Student: How does this 75-residue minibinder sit on its target, an LXG domain-containing protein from Bacillus?

Target: MKLVGNDTFNGMNKLNEMNNQGKLYMTLLNSIDSLKKEIYDFEEAYNELAFVSGDDIEEDELQMEIITSRLSDFYRDLEQCKDQLIKTAKGFTLKEIQYLHANYKSYQS

Starting design: SPSARVYARIAELQELYGADGSKRKVPVAPEVDDDPEDAEEVQYARRMVGADDPDDTEEGRRRRLARPRERKRRR

In silico complex, binder last:
């Protein structure tokens, strides 16, 4: 499977000419990065609430439960993205995978 | 209340991340059924995204959350 036509890749806009499987792979990598950032931000908010001495303990506990419900969804989505990435990787050579990991942040989906 | 700053941040996070869920849509990859093998590209991909990291599972990530203290005194 070729990542780009039959020519060597040149320049950043060549990523948008890549075949559909390469685009899927890069989209999954960007989704994984985005999910990790979302998880980090929500985990940090949860931990701050857990240590704050608030006046409304019931509201604090409700907000923490809302956060853990959102985190559960993010954790599930992250695992699904990783599983799909691994399945998609089987269609490439090692050199192609290394190229995708080196360049995916420039890809526009 | 001392929690109000955190409530404001939670609201900001939900606004920031809730409106862009479409880019996380993951199509189902075609079924590629082959021998159980550890091809180099698969091993590389697993390593790069931490697929085999036990701390990167849902259970492991929950361990990073601060353990809830006993219920704070109410009333």
């Amino acid at each position: 499977m070729k990542l780009v036509g039959n020519d060597t890749f040149n320049g950043m806009n060549k990523l948008n000419e890549m075949n559909n499987q390469g685009k899927l792979y890069m989209t999954l990598l960007n989704s994984i990065d985005s999910l990790k950032k979302e998880i980090y931000d929500f985990e940090e908010a949860y931990n701050e609430l857990a240590f704050v001495s608030g006046d409304d303990i019931e509201e604090d506990e409700l907000q923490m439960e809302i956060i853990t419900s959102r985190l559960s969804d993010f954790y599930r989505d992250l695992e699904q993205c990783k599983d799909q990435l691994i399945k998609t990787a089987k269609g490439f050579t090692l050199k192609e995978i290394q190229y995708l990991h080196a360049n995916y942040k420039s890809y526009q989906s | 209340s001392p929690s109000a700053r955190v409530y404001a941040r939670i609201a900001e996070l939900q606004e920031l991340y809730g409106a862009d869920g479409s880019k996380r849509k993951v199509p189902v990859a075609p079924e590629v059924d082959d021998d159980p093998e550890d091809a180099e590209e698969v091993q590389y991909a697993r390593r790069m995204v931490g697929a085999d990291d036990p701390d990167d599972t849902e259970e492991g990530r929950r361990r990073r959350l601060a353990r809830p203290r006993e219920r704070k005194r109410r009333r």

Tutor: It wraps around the target's helices. Its first helix lies along target F42, L49 and D60, a long loop passes C81, its second helix meets K90 and L94, and its third covers Y75. All structures and binding outcomes here are computed predictions, not measurements.

Student: Take the binder swaps D35V+R61N. D35 has no stable partner, while R61 touches target I39 and Y75.

Tutor: This mutant is a better predicted binder and becomes the parent, the base for further swaps. V35 rests against target K90, and N61 hydrogen-bonds to E43 while still touching Y75. Either swap could be responsible.

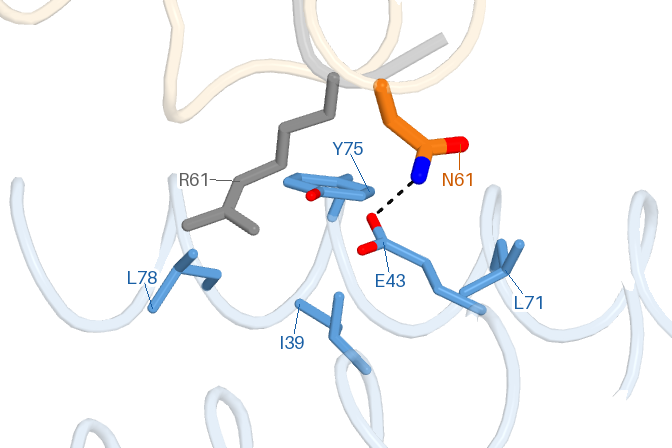
R61N near target I39, E43 and Y75, with the old side chain gray, the new one orange and target residues blue. Only one of the repeated predictions is pictured each time, with dashes for its possible hydrogen bonds; the text goes by what most predictions agree on, which may be fewer bonds.

Student: What about E31I+G50Q? E31 forms a salt bridge with target K87, and G50's backbone hydrogen-bonds to target K82.

Tutor: Predicted affinity is far lower. Neither new residue holds a contact. Isoleucine cannot pair with a charge, and glutamine may disfavor a loop shape that glycine allows.

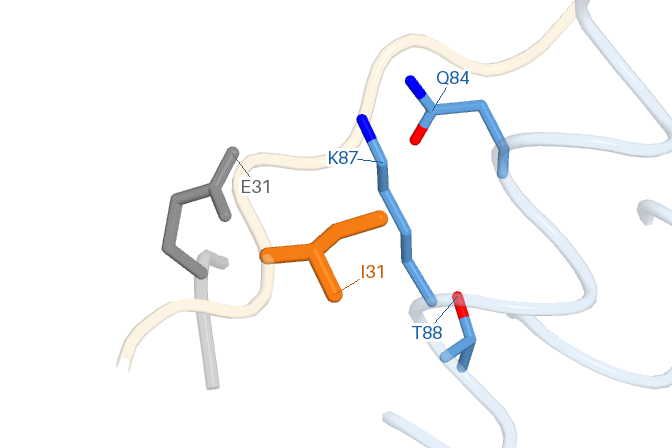
E31I near target Q84, K87 and T88.

Student: And A66Y+R69Y? A66's backbone bonds to target N47, while R69 has no lasting contact.

Tutor: That is a poorer predicted binder. Y66 bonds through its backbone to target Y46 and touches N47, A50 and F51, while Y69 meets target E61. Bonds to target K82 and S72 disappear, so fitting the rings may disturb the interface elsewhere.

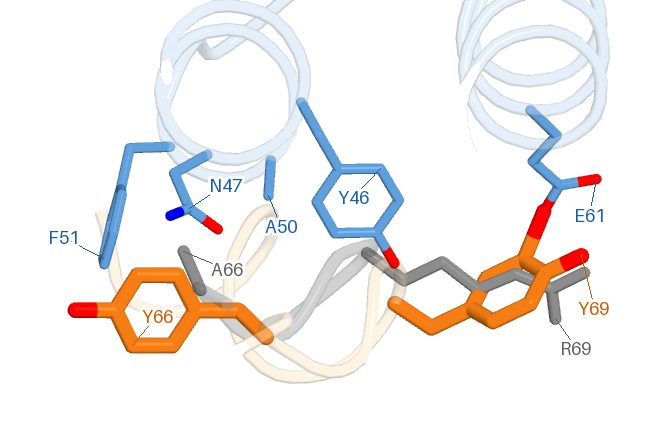
A66Y and R69Y near target Y46, N47, F51 and E61.

Student: In Y7R+E58L, the old Y7 bonds to target D60 and touches L49, E59 and Q63. Binder E58 bonds to target S72 beside Y75.

Tutor: The pair is expected to reduce affinity. R7 forms salt bridges with target D55 and D60 but leaves L49. L58 keeps target Y75 but loses S72. Either loss might matter.

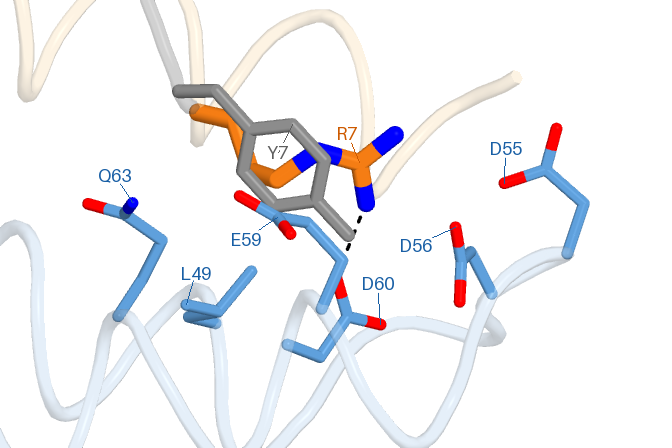
Y7R near target L49, D55 and D60.

Student: Then Y7R+E37D, where E37 pairs with target K90?

Tutor: Predicted affinity is essentially unchanged. R7 pairs with target D60, and D37 keeps the bridge to K90. Arginine seems tolerable here, which casts suspicion on E58L in the previous mutant.

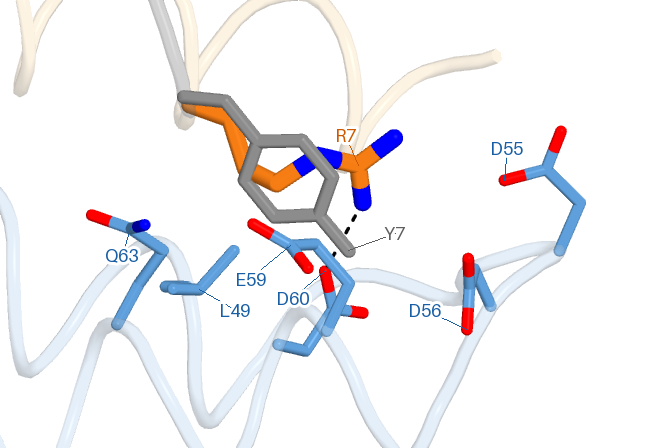
Y7R near target E59, D60 and Q63.

Student: How does V26I+N61S fare? V26 touches target Q80, C81 and Q84, and N61 bonds to target E43.

Tutor: It is expected to enhance affinity and becomes the parent. I26 contacts target D77, Q80 and C81, while S61 keeps the bond to E43. Isoleucine may fill its site better, or serine may bond more comfortably.

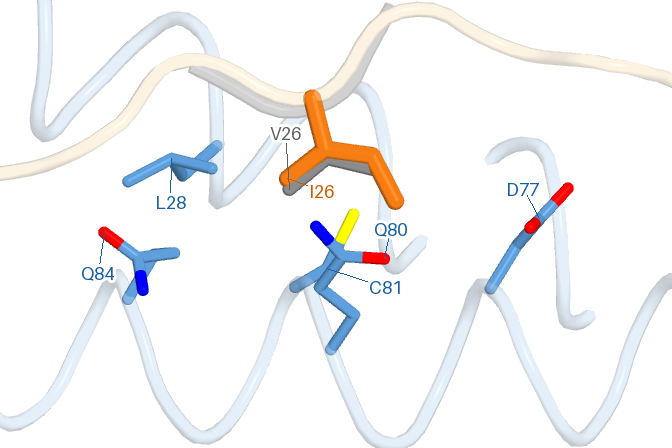
V26I near target D77, Q80, C81 and Q84.

Student: What of T57W+R67F? T57 grazes target Y75, and R67 has no regular partner.

Tutor: Predicted affinity is lower. W57 spreads over target T68, L71, S72 and Y75, while F67 finds nothing. Salt bridges to target E44 and K87 vanish, perhaps because the added bulk shifts the binder.

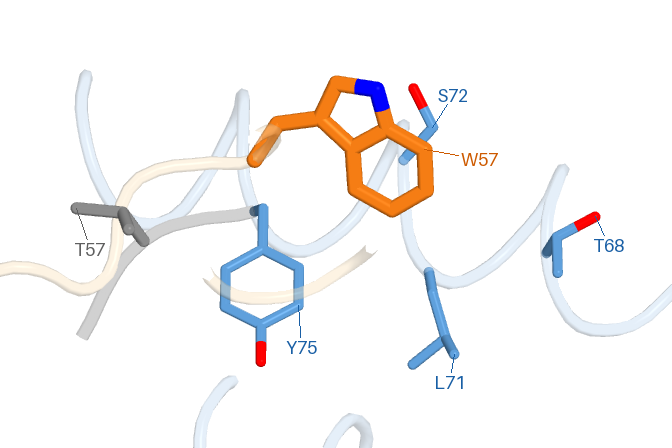
T57W near target T68, L71, S72 and Y75, with the old binder laid onto the new pose.

Student: Consider V35D+S61H. V35 leans on target K90, and S61 bonds to target E43 beside Y75.

Tutor: This is a much poorer predicted binder. Both new residues keep those partners, so local contacts don't explain the drop. Elsewhere, the binder loses contacts with target K82 and K87, which may contribute.

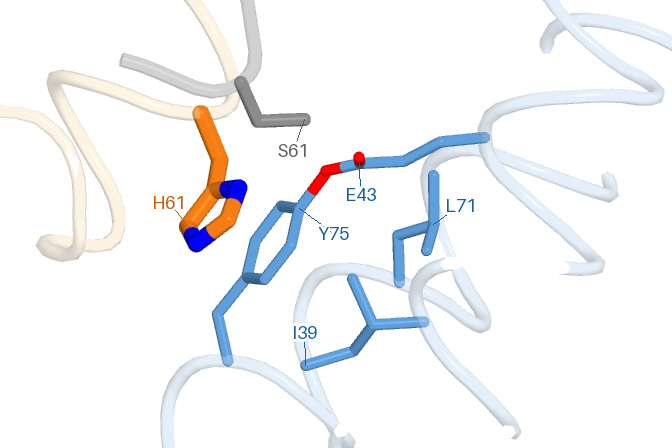
S61H near target E43 and Y75.

Student: And R9N+V35Y? R9 pairs with target E44 and E48, and V35 touches target K90.

Tutor: Predicted affinity hardly moves. N9 gives up both bridges and only brushes target A45. Y35 keeps target K90 and bonds to the backbone of G91. Both swaps may be harmless, or their effects may cancel.

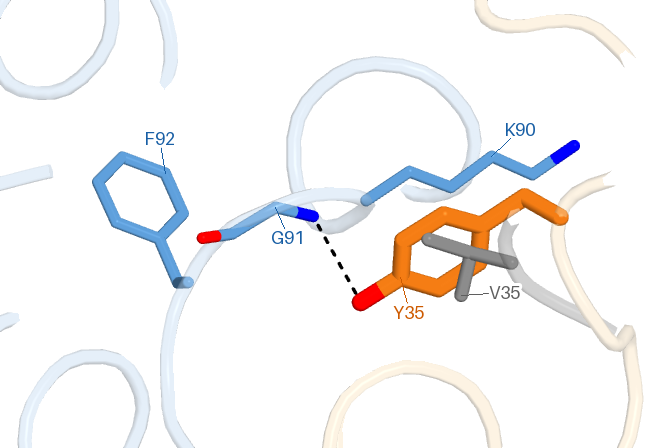
V35Y near target K90 and G91.

Student: What happens with Y17Q+E37W? Y17 lies against target E38, D41 and F42, bonding to D41 and, through its backbone, R70. E37 pairs with target K90.

Tutor: These swaps are expected to reduce affinity. Q17 touches target F42 and F74 and bonds to R70, but binder Q14 and G18 lose their bonds to that arginine. W37 meets target I86 and K90 without a salt bridge. The new contacts apparently cannot replace the old polar network.

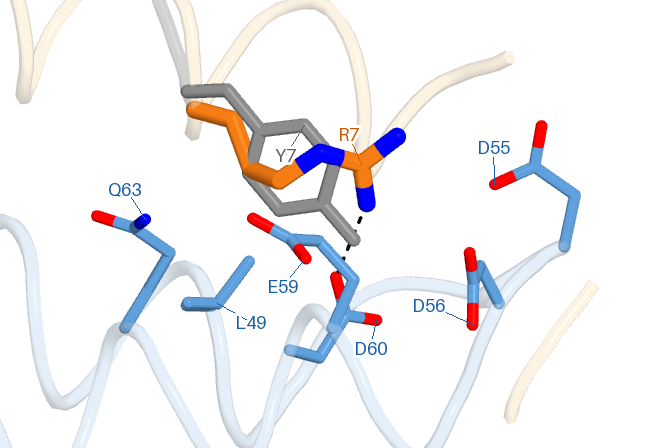
Y7R near target D55, D60 and Q63.

Student: How about Y7R+T57S? Y7 bonds to target D60, and T57 skims target Y75.

Tutor: It is a comparable predicted binder to the parent. R7 bridges to target D55 and D60, and S57 still skims Y75. The charge pairs probably just compensate for the tyrosine's contacts.

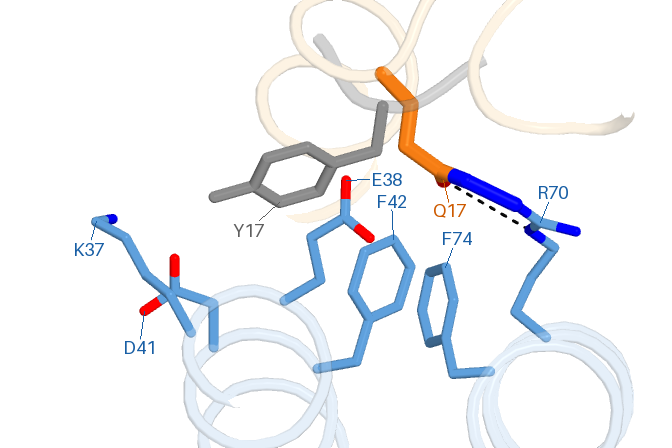
Y17Q near target D41, F42, R70 and F74.

Student: And S61W+R74H? S61 bonds to target E43, while R74 just reaches target D55.

Tutor: No real change in affinity is expected. W61 lies against target E43, T68, L71 and Y75 without the hydrogen bond, and H74 is unengaged. Broader packing may offset the lost bond, and size alone seems a poor explanation for the S61H mutant.

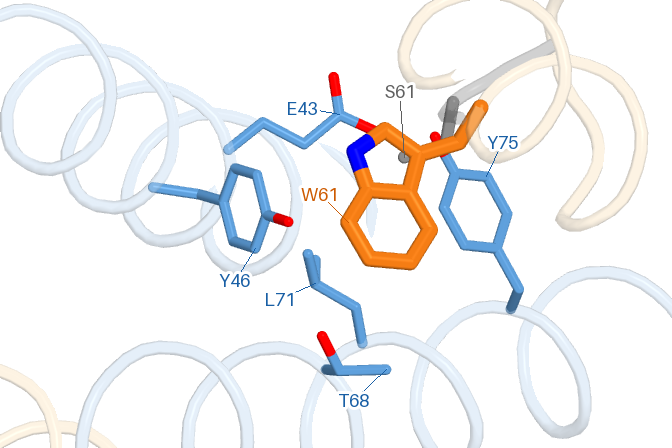
S61W near target E43, T68, L71 and Y75.

Student: What does V42D+R74N do? V42 sits against target K90, and R74 grazes target D55.

Tutor: It gives a poorer predicted binder. D42 gains a salt bridge to target K90, but binder E37 loses its own, and bridges to target E44 and K87 also go. N74 has no stable contact. The added acid may compete for a lysine that already has a partner.

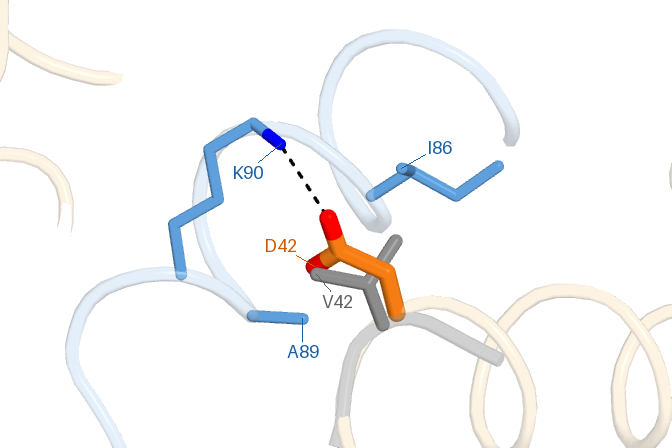
V42D near target I86, A89 and K90.

Student: Take V6A+L65F. V6 touches target E48 and L49, and L65 touches target E43, Y46 and L71.

Tutor: Predicted affinity stays level. A6 keeps target L49, while F65 contacts target Y46, T68 and L71. Both remain nonpolar, which may be enough.

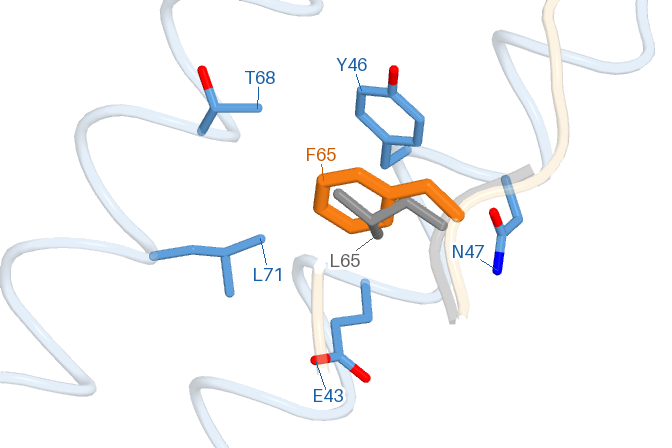
L65F near target Y46, T68 and L71.

Student: And R9K+V28H? R9 bridges target E44 and E48, and V28 brushes target Q84.

Tutor: The mutant is predicted to bind about as well as the parent. K9 keeps the bridge to target E48, and H28 settles against target Q84. One bridge appears sufficient.

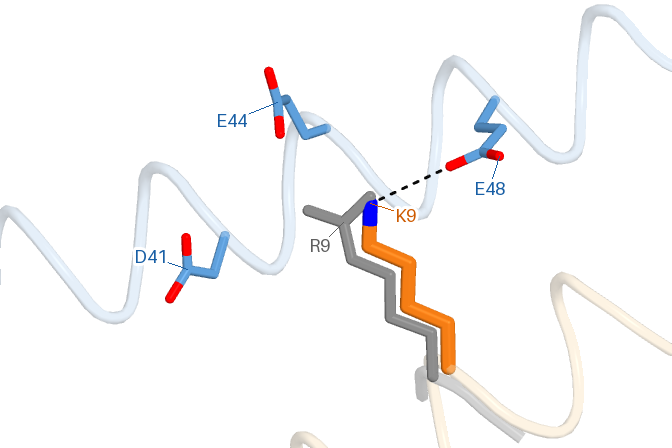
R9K near target E44 and E48.

Student: What about V28P+P68A? V28 lightly touches target Q84, and P68 rests on target M64.

Tutor: Expected affinity is much the same. P28 grazes target L24 and Q84, and A68 only skims target Y46, N47 and A50. These positions look peripheral.

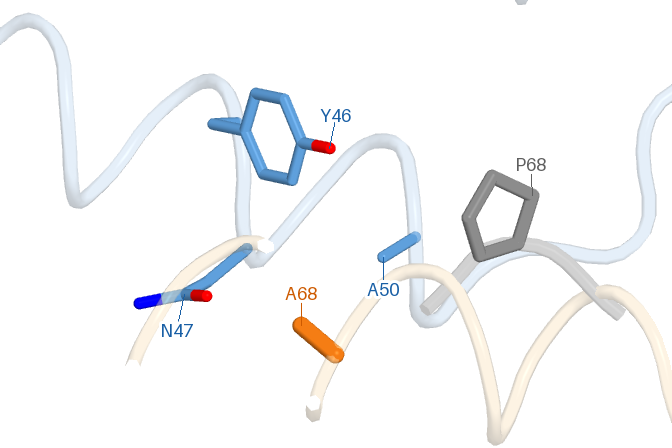
P68A near target Y46, N47 and A50, with the old binder laid onto the new pose.

Student: Which design comes out best?

Tutor: The one carrying V26I+D35V+R61S, a far better predicted binder than the start, with a confidently modelled interface.

Its sequence: SPSARVYARIAELQELYGADGSKRKIPVAPEVDDVPEDAEEVQYARRMVGADDPDDTEEGSRRRLARPRERKRRR

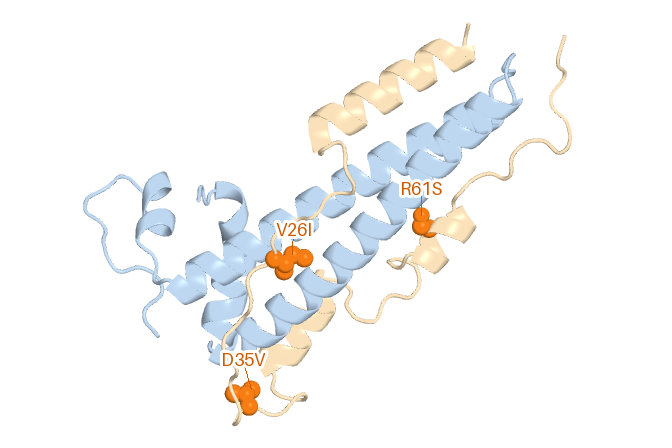
The whole final complex, target pale blue and binder pale orange, with side chains that differ from the start as orange spheres.

Student: So what does this target want from a binder?

Tutor: Because the swaps come in pairs, single-position lessons are inferences. The predictions favor nonpolar residues at binder 26, near target C81, and at 35 and 42, against target K90, with tyrosine also acceptable at 35. At binder 61, they favor serine or asparagine bonding to target E43, though tryptophan is tolerated.

They also favor keeping the binder's polar links: Y17 with target D41 and R70, E31 with target K87, an acid at 37 with target K90, G50 with target K82, and E58 with target S72. Binder 7 accepts tyrosine or arginine facing target D60, and 65 accepts leucine or phenylalanine, while 9, 28 and 68 appear forgiving.

They argue against aspartate at 35 or 42, and against adding large rings around 57 and 66 to 69, where new contacts come with losses elsewhere along the interface.